Side-chain recognition between a nanobody and a DUF6933 protein

The target is a DUF6933 domain-containing protein from Acidobacteriota, possibly a single domain of it: MVVLRCTQKLLARLRQSGDLPAIESNTRLGHWYGNILRIGARQHLLFISERSRLPVIVPLREAKRLSTVFPEAVCDRLAVVGVTAADIAEERAQMSEMVFGRTRNRSLLGTINDFAFMAQRVDRSRAAPETPEELMSFLAETPILPLKGARPIDLTRAAFGTR

The starting binder is a nanobody of 122 residues: QVQLQESGGGSVQAGGSLTLSCAASGYTDGVVHSGWFRQAPGKENEGVAAIYRDGSITTYADSVKGRFTISRDNAKDTVYLRMNSLKPEDTAIYYCASQFFFPRPYTVKIYWGQGTQVTVSS

A model of the two together, with the target as the first chain:
């Protein structure tokens, strides 16, 4: 089961109540925190893992198929950061159901809002990431100050590399 | 480049108050996240308080909740830590740190101050 913890505005956009019993995630990357972001003229959904802060970006137009598109996007990002096919398959198997909850961690809410700020300035720099793929790579290498400068890419690798 | 300068440390009796300041100079437009950390003798560095890009989002270590307040004045490029009801266990070197986004080149960097001593006598 994958849990997407969204702001109230995002829940309304997704037509979800966010009413969720206490639930623990069976995935290595835990729950995901989500926010809307704009890249150029188009809106996207940005999600970060509660455990590693790994970013995943999905076009807003895919919201009706999020239960299919999001697990695929996660698996694609895990492959890019060097997680083994066996570990990716195990993670995917735990994402067969999707449920929506409210945000309940201020640090994760703060972090995803910081990430959205940085992603939305993409049009102001010639060296800036121009695609969602490039943005995800940039954010995955961004040090996280509350985590003493740890980077999502390294935390993701650690979540899988010590099994 | 960004430079961070702490001030406001010193000695105070238990129950007293201090306010720490962290002034940023250089490129300050891209601040993303600021925080205070502390290190007591023989202990590991710990996060104390944080303020995010959305300045309404703040977080605190459990040991300081209700006693410490982090704030930011963007006009002065300064982050504050107001410390009330100080205890001897708050004695430490306090470091500010800030995370800045630079659009050219497109990057993020973390800067640390040199630290300021806070000593709380019983």
């Amino acid at each position: 089961m994958v849990v997407l913890r969204c702001t109230q505005k995002l829940l309304a956009r997704l037509r979800q109540s966010g009413d969720l019993p206490a639930i623990e995630s069976n995935t290595r990357l835990g729950h995901w925190y989500g926010n809307i972001l704009r890249i150029g003229a188009r809106q996207h959904l940005l999600f970060i893992s509660e455990r590693s802060r790994l970013p995943v970006i999905v076009p807003l137009r895919e919201a009706k198929r999020l239960s299919t598109v999001f697990p695929e996007a996660v698996c694609d990002r895990l492959a890019v950061v060097g997680v083994t096919a066996a570990d990716i398959a195990e993670e995917r198997a735990q994402m067969s159901e999707m449920v929506f909850g409210r945000t309940r961690n201020r640090s994760l809410l703060g972090t995803i809002n910081d990430f959205a700020f940085m992603a939305q300035r993409v049009d102001r720099s010639r060296a800036a990431p121009e695609t969602p793929e490039e943005l995800m790579s940039f954010l995955a290498e961004t040090p996280i100050l509350p985590l003493k400068g740890a980077r999502p890419i390294d935390l993701t690798r650690a979540a899988f590399g010590t099994r | 480049q960004v430079q961070l300068q702490e001030s406001g440390g010193g000695s105070v009796q238990a129950g007293g108050s201090l306010t720490l300041s962290c002034a940023a100079s250089g490129y300050t437009d891209g601040v993303v996240h600021s925080g205070w950390f502390r290190q007591a003798p023989g202990k590991e560095n710990e996060g104390v308080a944080a303020i995010y890009r959305d300045g309404s989002i703040t977080t605190y270590a459990d040991s300081v909740k209700g006693r410490f307040t982090i704030s930011r004045d963007n006009a002065k490029d300064t982050v504050y830590l107001r410390m009330n009801s100080l205890k001897p266990e708050d004695t430490a070197i306090y470091y500010c740190a800030s995370q800045f986004f630079f659009p050219r080149p497109y990057t993020v960097k973390i800067y640390w101050g040199q630290g300021t001593q806070v000593t709380v006598s019983s």

The site combines a helical surface, including the target's R106, S107, G110, D114, F117, M118 and F138, with a loop carrying its T142, P143, L145, P146 and K148. The binder's CDR2 lies along the helix, CDR1 sits between helix and loop, CDR3 reaches both surfaces, and framework residues meet the loop. Numbering runs sequentially along each chain and follows no antibody scheme. All structures and binding effects, however plausible, are predictions and have not been measured. Each variant makes one edit to the parent, the best design up to that point.

For F101->H, in CDR3, the predicted result is a large setback. The binder's F101 rests against the target's M118, R121 and F138. Histidine keeps M118 and meets F117 but leaves R121 and F138, and the backbone hydrogen bond from the binder's R53 to the target's D114 disappears. A smaller, more polar ring probably suits this largely hydrophobic patch poorly.

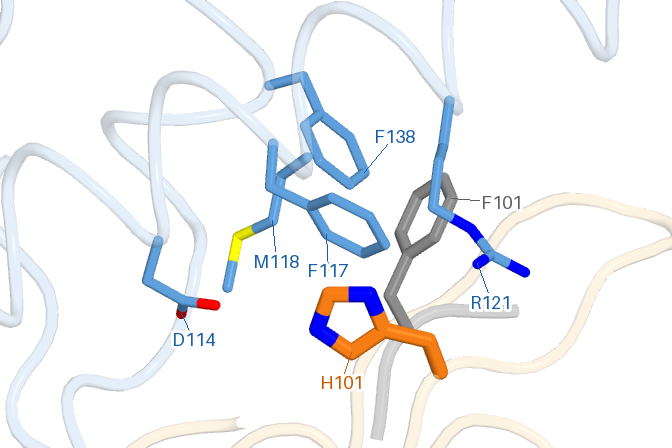
F101->H beside the target's M118, R121 and F138, with the old side chain gray, the new one orange and target residues blue. Throughout, dashed lines are the polar contacts of just the one model drawn; the description keeps to bonds found in a majority of the models.

In CDR1, H33->S raises predicted binding. Histidine touches the target's L145 and P146, whereas serine touches only P146. Although CDR2 loses some hydrogen bonds, the binder's F37 now reaches the target's K148, and its A50 reaches P146. Removing bulk may let the nanobody settle closer to the target loop. This variant becomes the parent.

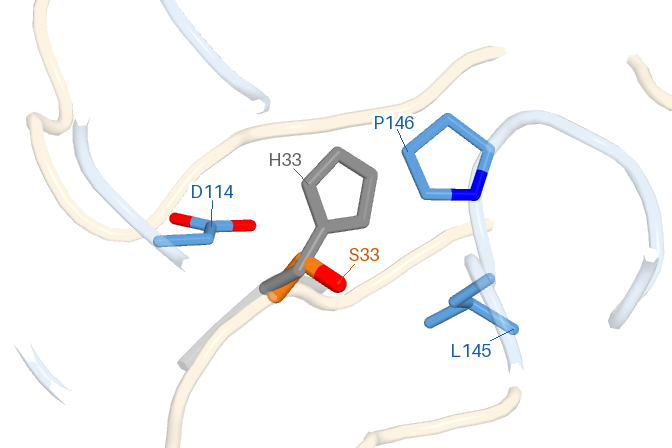
H33->S with the target's D114, L145 and P146.

Modelled binding by the S33->R variant trails far behind the parent's. Arginine keeps the target's P146, adds L145 and forms a salt bridge with D114. However, the binder's A50 leaves P146, and its Y52 leaves the target's S107 and T111. The long side chain seems to disturb its neighbors more than the salt bridge can repay.

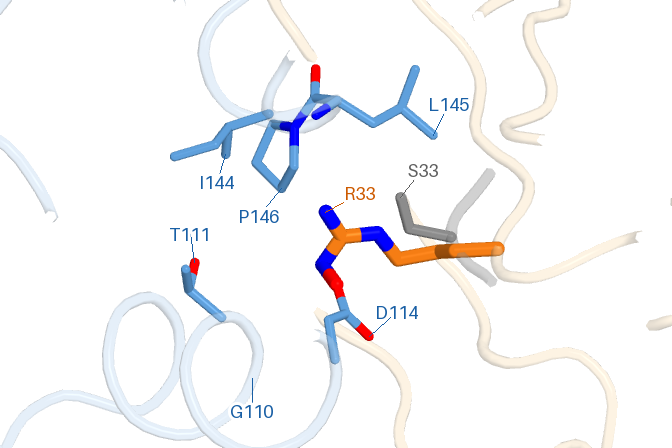
S33->R with the target's D114, L145 and P146.

S33->L, compared with the parent, produces much looser predicted binding. The variant cannot be placed reliably on the target, so its contacts are unknown. Crowding where serine meets the target's P146 is a plausible but uncertain cause.

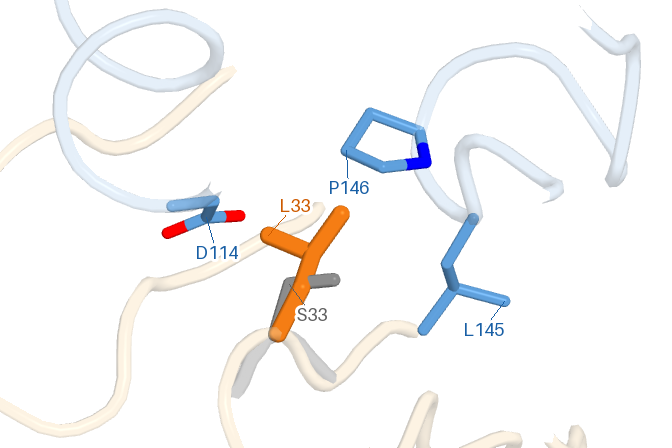
S33->L laid onto the parent's pose, near the target's D114, L145 and P146.

Introduced into CDR2, S56->D is a neutral change for computed binding. Both residues hydrogen-bond to the target's R106 through the backbone, which may explain the indifference to the side chain. No salt bridge appears with the new charge. The parent keeps serine.

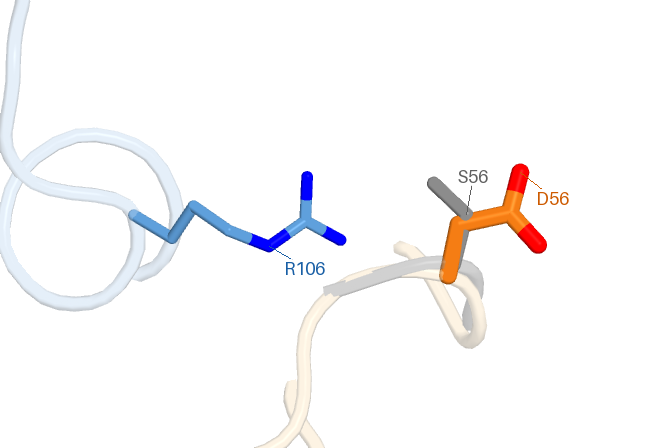
S56->D with the target's R106.

Against this target, V108->H in CDR3 is predicted to make little difference. Histidine retains valine's contacts with the target's F138 and T142, adds P143 and hydrogen-bonds to T142, while the binder's Q99 loses touch with the target's L145. Gains and losses may cancel, and valine stays.

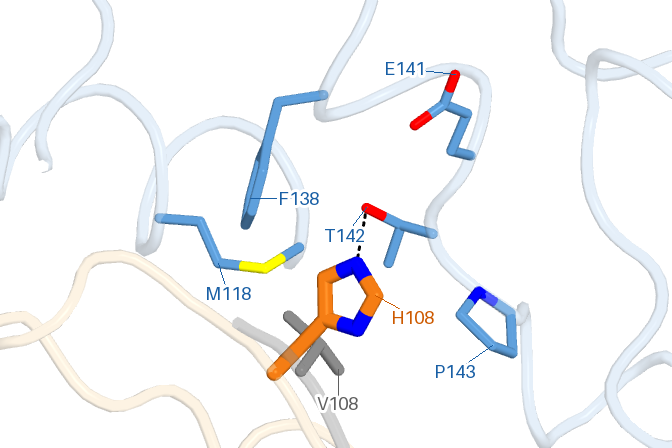
V108->H with the target's F138, T142 and P143.

For Y52->M, in CDR2, the prediction is a setback. Tyrosine lies across the target's S107, G110, T111 and P146, spanning helix and loop. Methionine retains only G110 and P146, and the binder's F101 also loses the target's F138. A flexible chain probably covers the surface around the glycine less well than a flat ring.

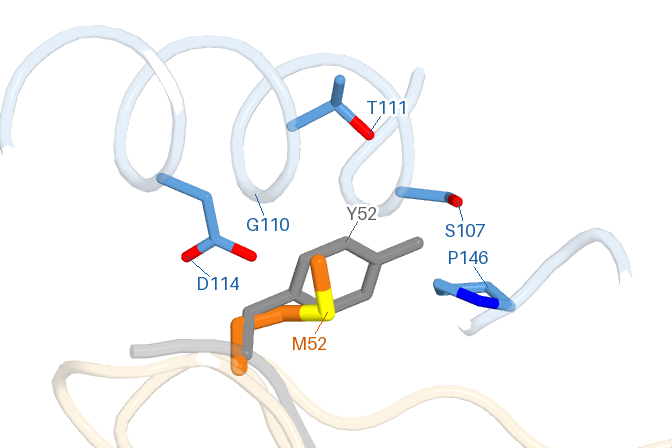
Y52->M with the target's S107, G110, T111 and P146.

In CDR3, T107->I keeps predicted binding steady. Both side chains only graze the target's F138, so the added hydrophobicity apparently finds little to bury. Threonine is retained.

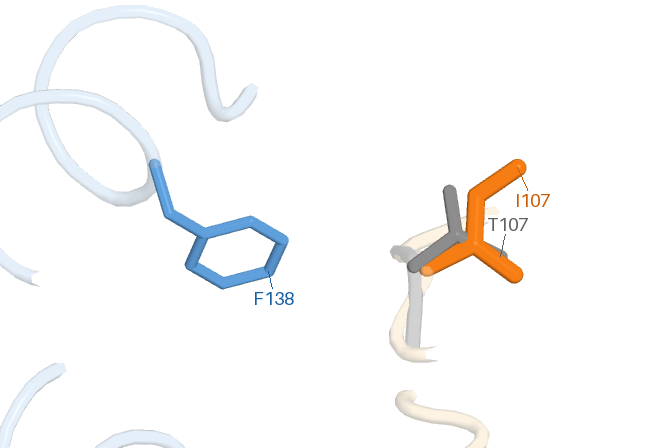
T107->I with the target's F138.

Computed binding by the S33->T variant resembles that of the parent. Threonine keeps the target's P146, adds L145 and hydrogen-bonds to D114, and CDR2 regains hydrogen bonds to the target's R106 and S107. The contacts do not explain why these additions bring no clear gain, but an extra methyl group appears to fit. Serine remains in the parent.

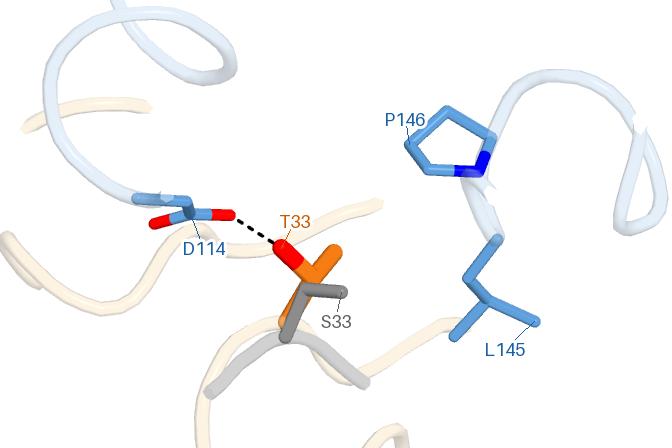
S33->T with the target's D114, L145 and P146.

S33->M produces far looser modelled binding than the parent shows. Methionine meets the target's T142 in place of P146, and the binder's F37, A50 and Y52 lose their respective contacts with the target's K148, P146 and S107. Since histidine, arginine, leucine and methionine all fare worse than serine, size seems to matter more here than polarity.

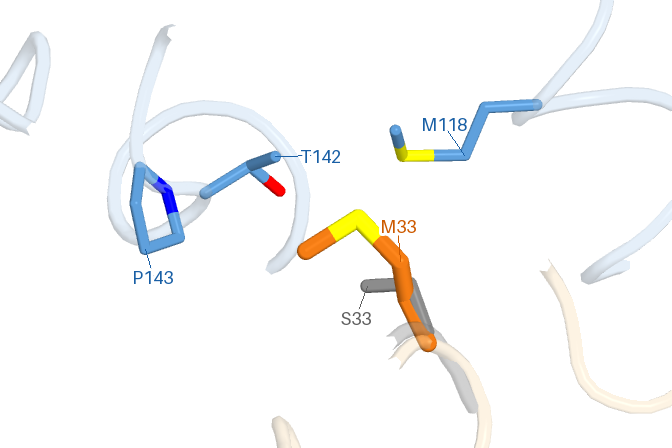
S33->M near the target's M118, T142 and P143, with the parent laid onto the variant's pose.

Introduced into CDR3, I110->T is neutral for predicted binding. Isoleucine rests on the target's L145, which threonine only brushes. That contact may contribute little, perhaps because other binder residues also cover L145. Isoleucine stays.

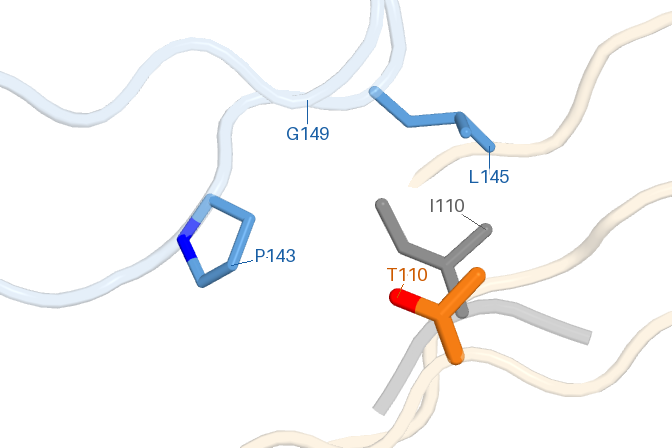
I110->T with the target's P143, L145 and G149.

On this target, T59->I in CDR2 has no clear predicted effect. Either side chain touches the target's S107, and the binder's Y52 gains a hydrogen bond to that serine in the variant. The threonine hydroxyl seems dispensable, though replacing it brings no advantage, and the parent is unchanged.

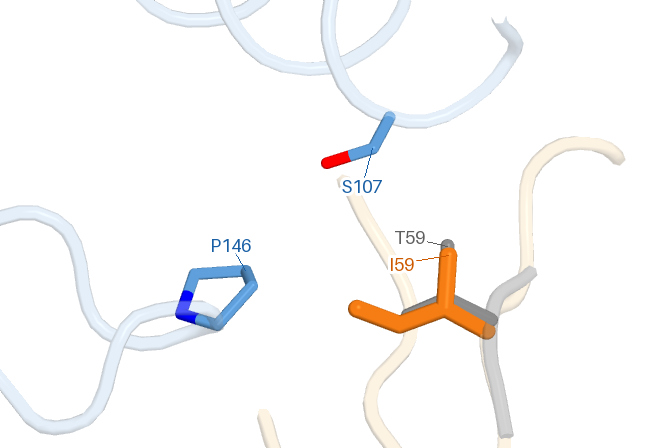
T59->I with the target's S107 and P146.

For Y52->H, the predicted result is a neutral change. Histidine gives up the target's S107 and T111 but stays against G110 and P146, and it hydrogen-bonds to D114 and the G110 backbone. The binder's R53 and D54 gain backbone hydrogen bonds to the target's N113, while some contacts elsewhere lapse. A smaller ring with polar bonds can apparently stand in for tyrosine, which the parent keeps.

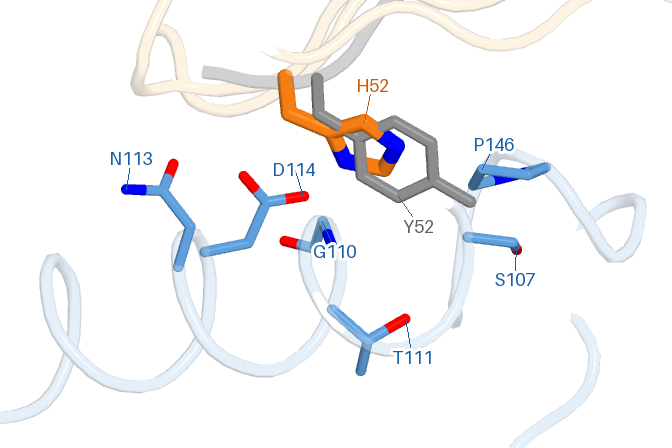
Y52->H with the target's G110, N113, D114 and P146.

In CDR1, S34->Y lowers predicted binding sharply. Serine only skims the target's L145, and tyrosine finds no stable partner on the target. The pose moves, and the binder's S33, F37 and A97 lose the target's P146, K148 and L145, respectively. The bulky ring may distort the binder's own structure, disrupting the interface indirectly.

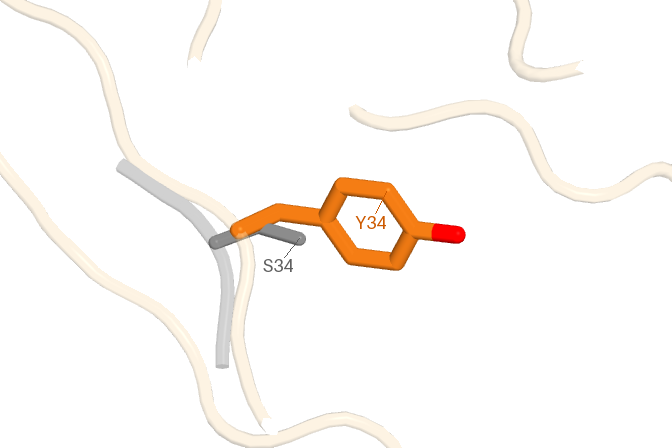
S34->Y with the parent laid onto the variant's pose and no target residue near enough to be drawn.

Modelled binding by the Y52->R variant falls far below the parent's. Arginine forms a salt bridge with the target's D114 but abandons S107, G110, T111 and P146. The binder's S33 and A50 also leave P146, and its R53 loses the backbone hydrogen bond to D114. The ion pair appears to be a poor exchange for the surface that the ring covers.

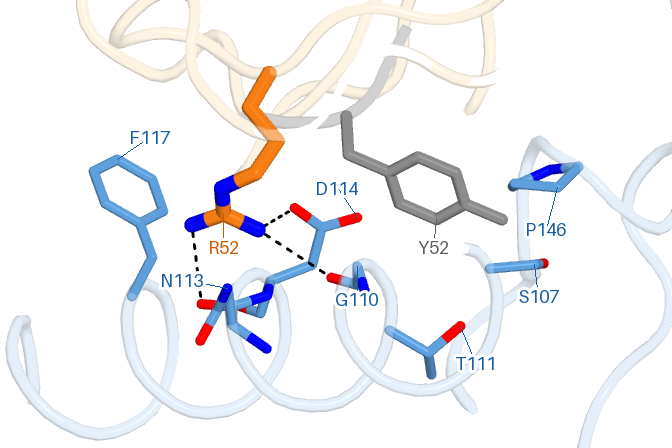
Y52->R with the target's S107, G110, T111, D114 and P146.

R53->I in CDR2, compared with the parent, produces tighter predicted binding. Arginine touches the target's F117 and bonds to D114 through the backbone, without a salt bridge. Isoleucine preserves both interactions and also nestles against N113 and D114. The binder's Y52 and T58 regain hydrogen bonds to the target's S107 and R106, although its S33 leaves P146. A compact hydrophobic side chain probably fits beside F117 better than a long charged one. This variant becomes the parent.

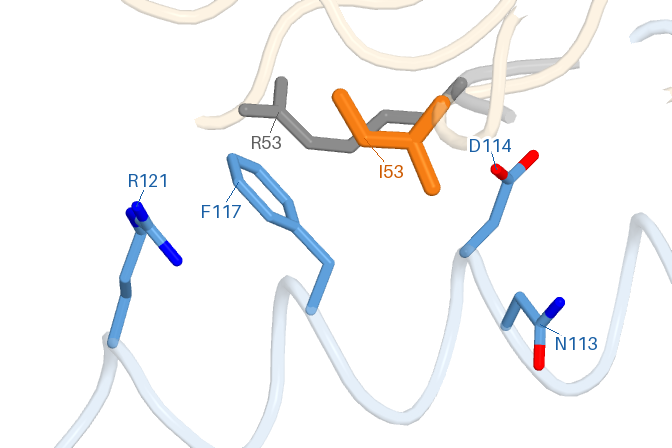
R53->I with the target's N113, D114, F117 and R121.

Introduced into this new parent, Y52->R is a setback for predicted binding. Arginine again pairs with the target's D114, now also touching N113, and gives up tyrosine's hydrogen bond to S107 and its contacts with G110, T111 and P146. The binder's I53 loses N113 and D114, including the backbone hydrogen bond. In both parents, reaching for the aspartate seems to unseat the neighboring residue, so tyrosine stays.

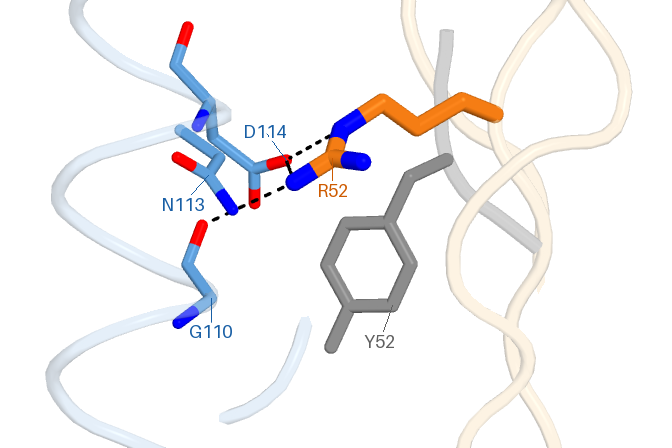
Y52->R near the target's G110, N113 and D114, with the parent laid onto the variant's pose.

The best design overall carries H33->S and R53->I. It is predicted to bind far better than the starting nanobody, and its interface is modelled with confidence. Its sequence is: QVQLQESGGGSVQAGGSLTLSCAASGYTDGVVSSGWFRQAPGKENEGVAAIYIDGSITTYADSVKGRFTISRDNAKDTVYLRMNSLKPEDTAIYYCASQFFFPRPYTVKIYWGQGTQVTVSS

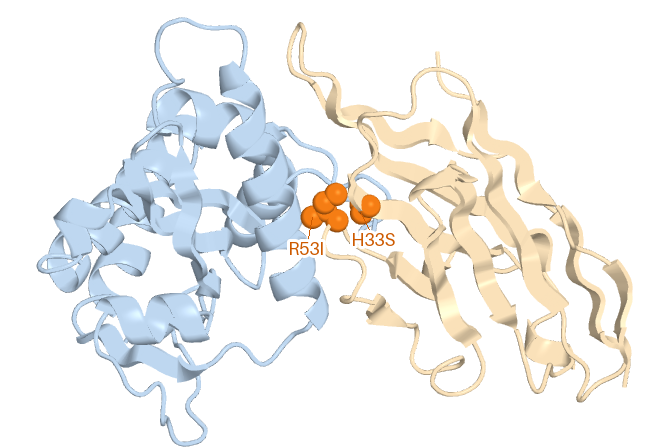
The final complex, with the target pale blue, the binder pale orange and the side chains that differ from the start as orange spheres.

The predictions favor a binder that fits closely against both the helical surface and the loop. Binder position 52 does best with a ring, tyrosine or histidine, against the target's G110 and P146. Position 53 favors isoleucine over arginine beside the target's F117, and position 101 favors phenylalanine over histidine against the target's M118, R121 and F138. Position 33 needs a small side chain, serine or threonine, which seems to leave room for the binder's F37 and A50 to meet the target loop. Binder positions 56, 59, 107, 108 and 110 each tolerate the one replacement tried, without a clear gain.

The predictions disfavor bulk at binder position 33, tyrosine at 34 and long flexible chains at 52. They also disfavor arginine at 33 or 52, even though it forms a salt bridge with the target's D114. That aspartate appears better served by a backbone hydrogen bond and the close fit of the residues around it.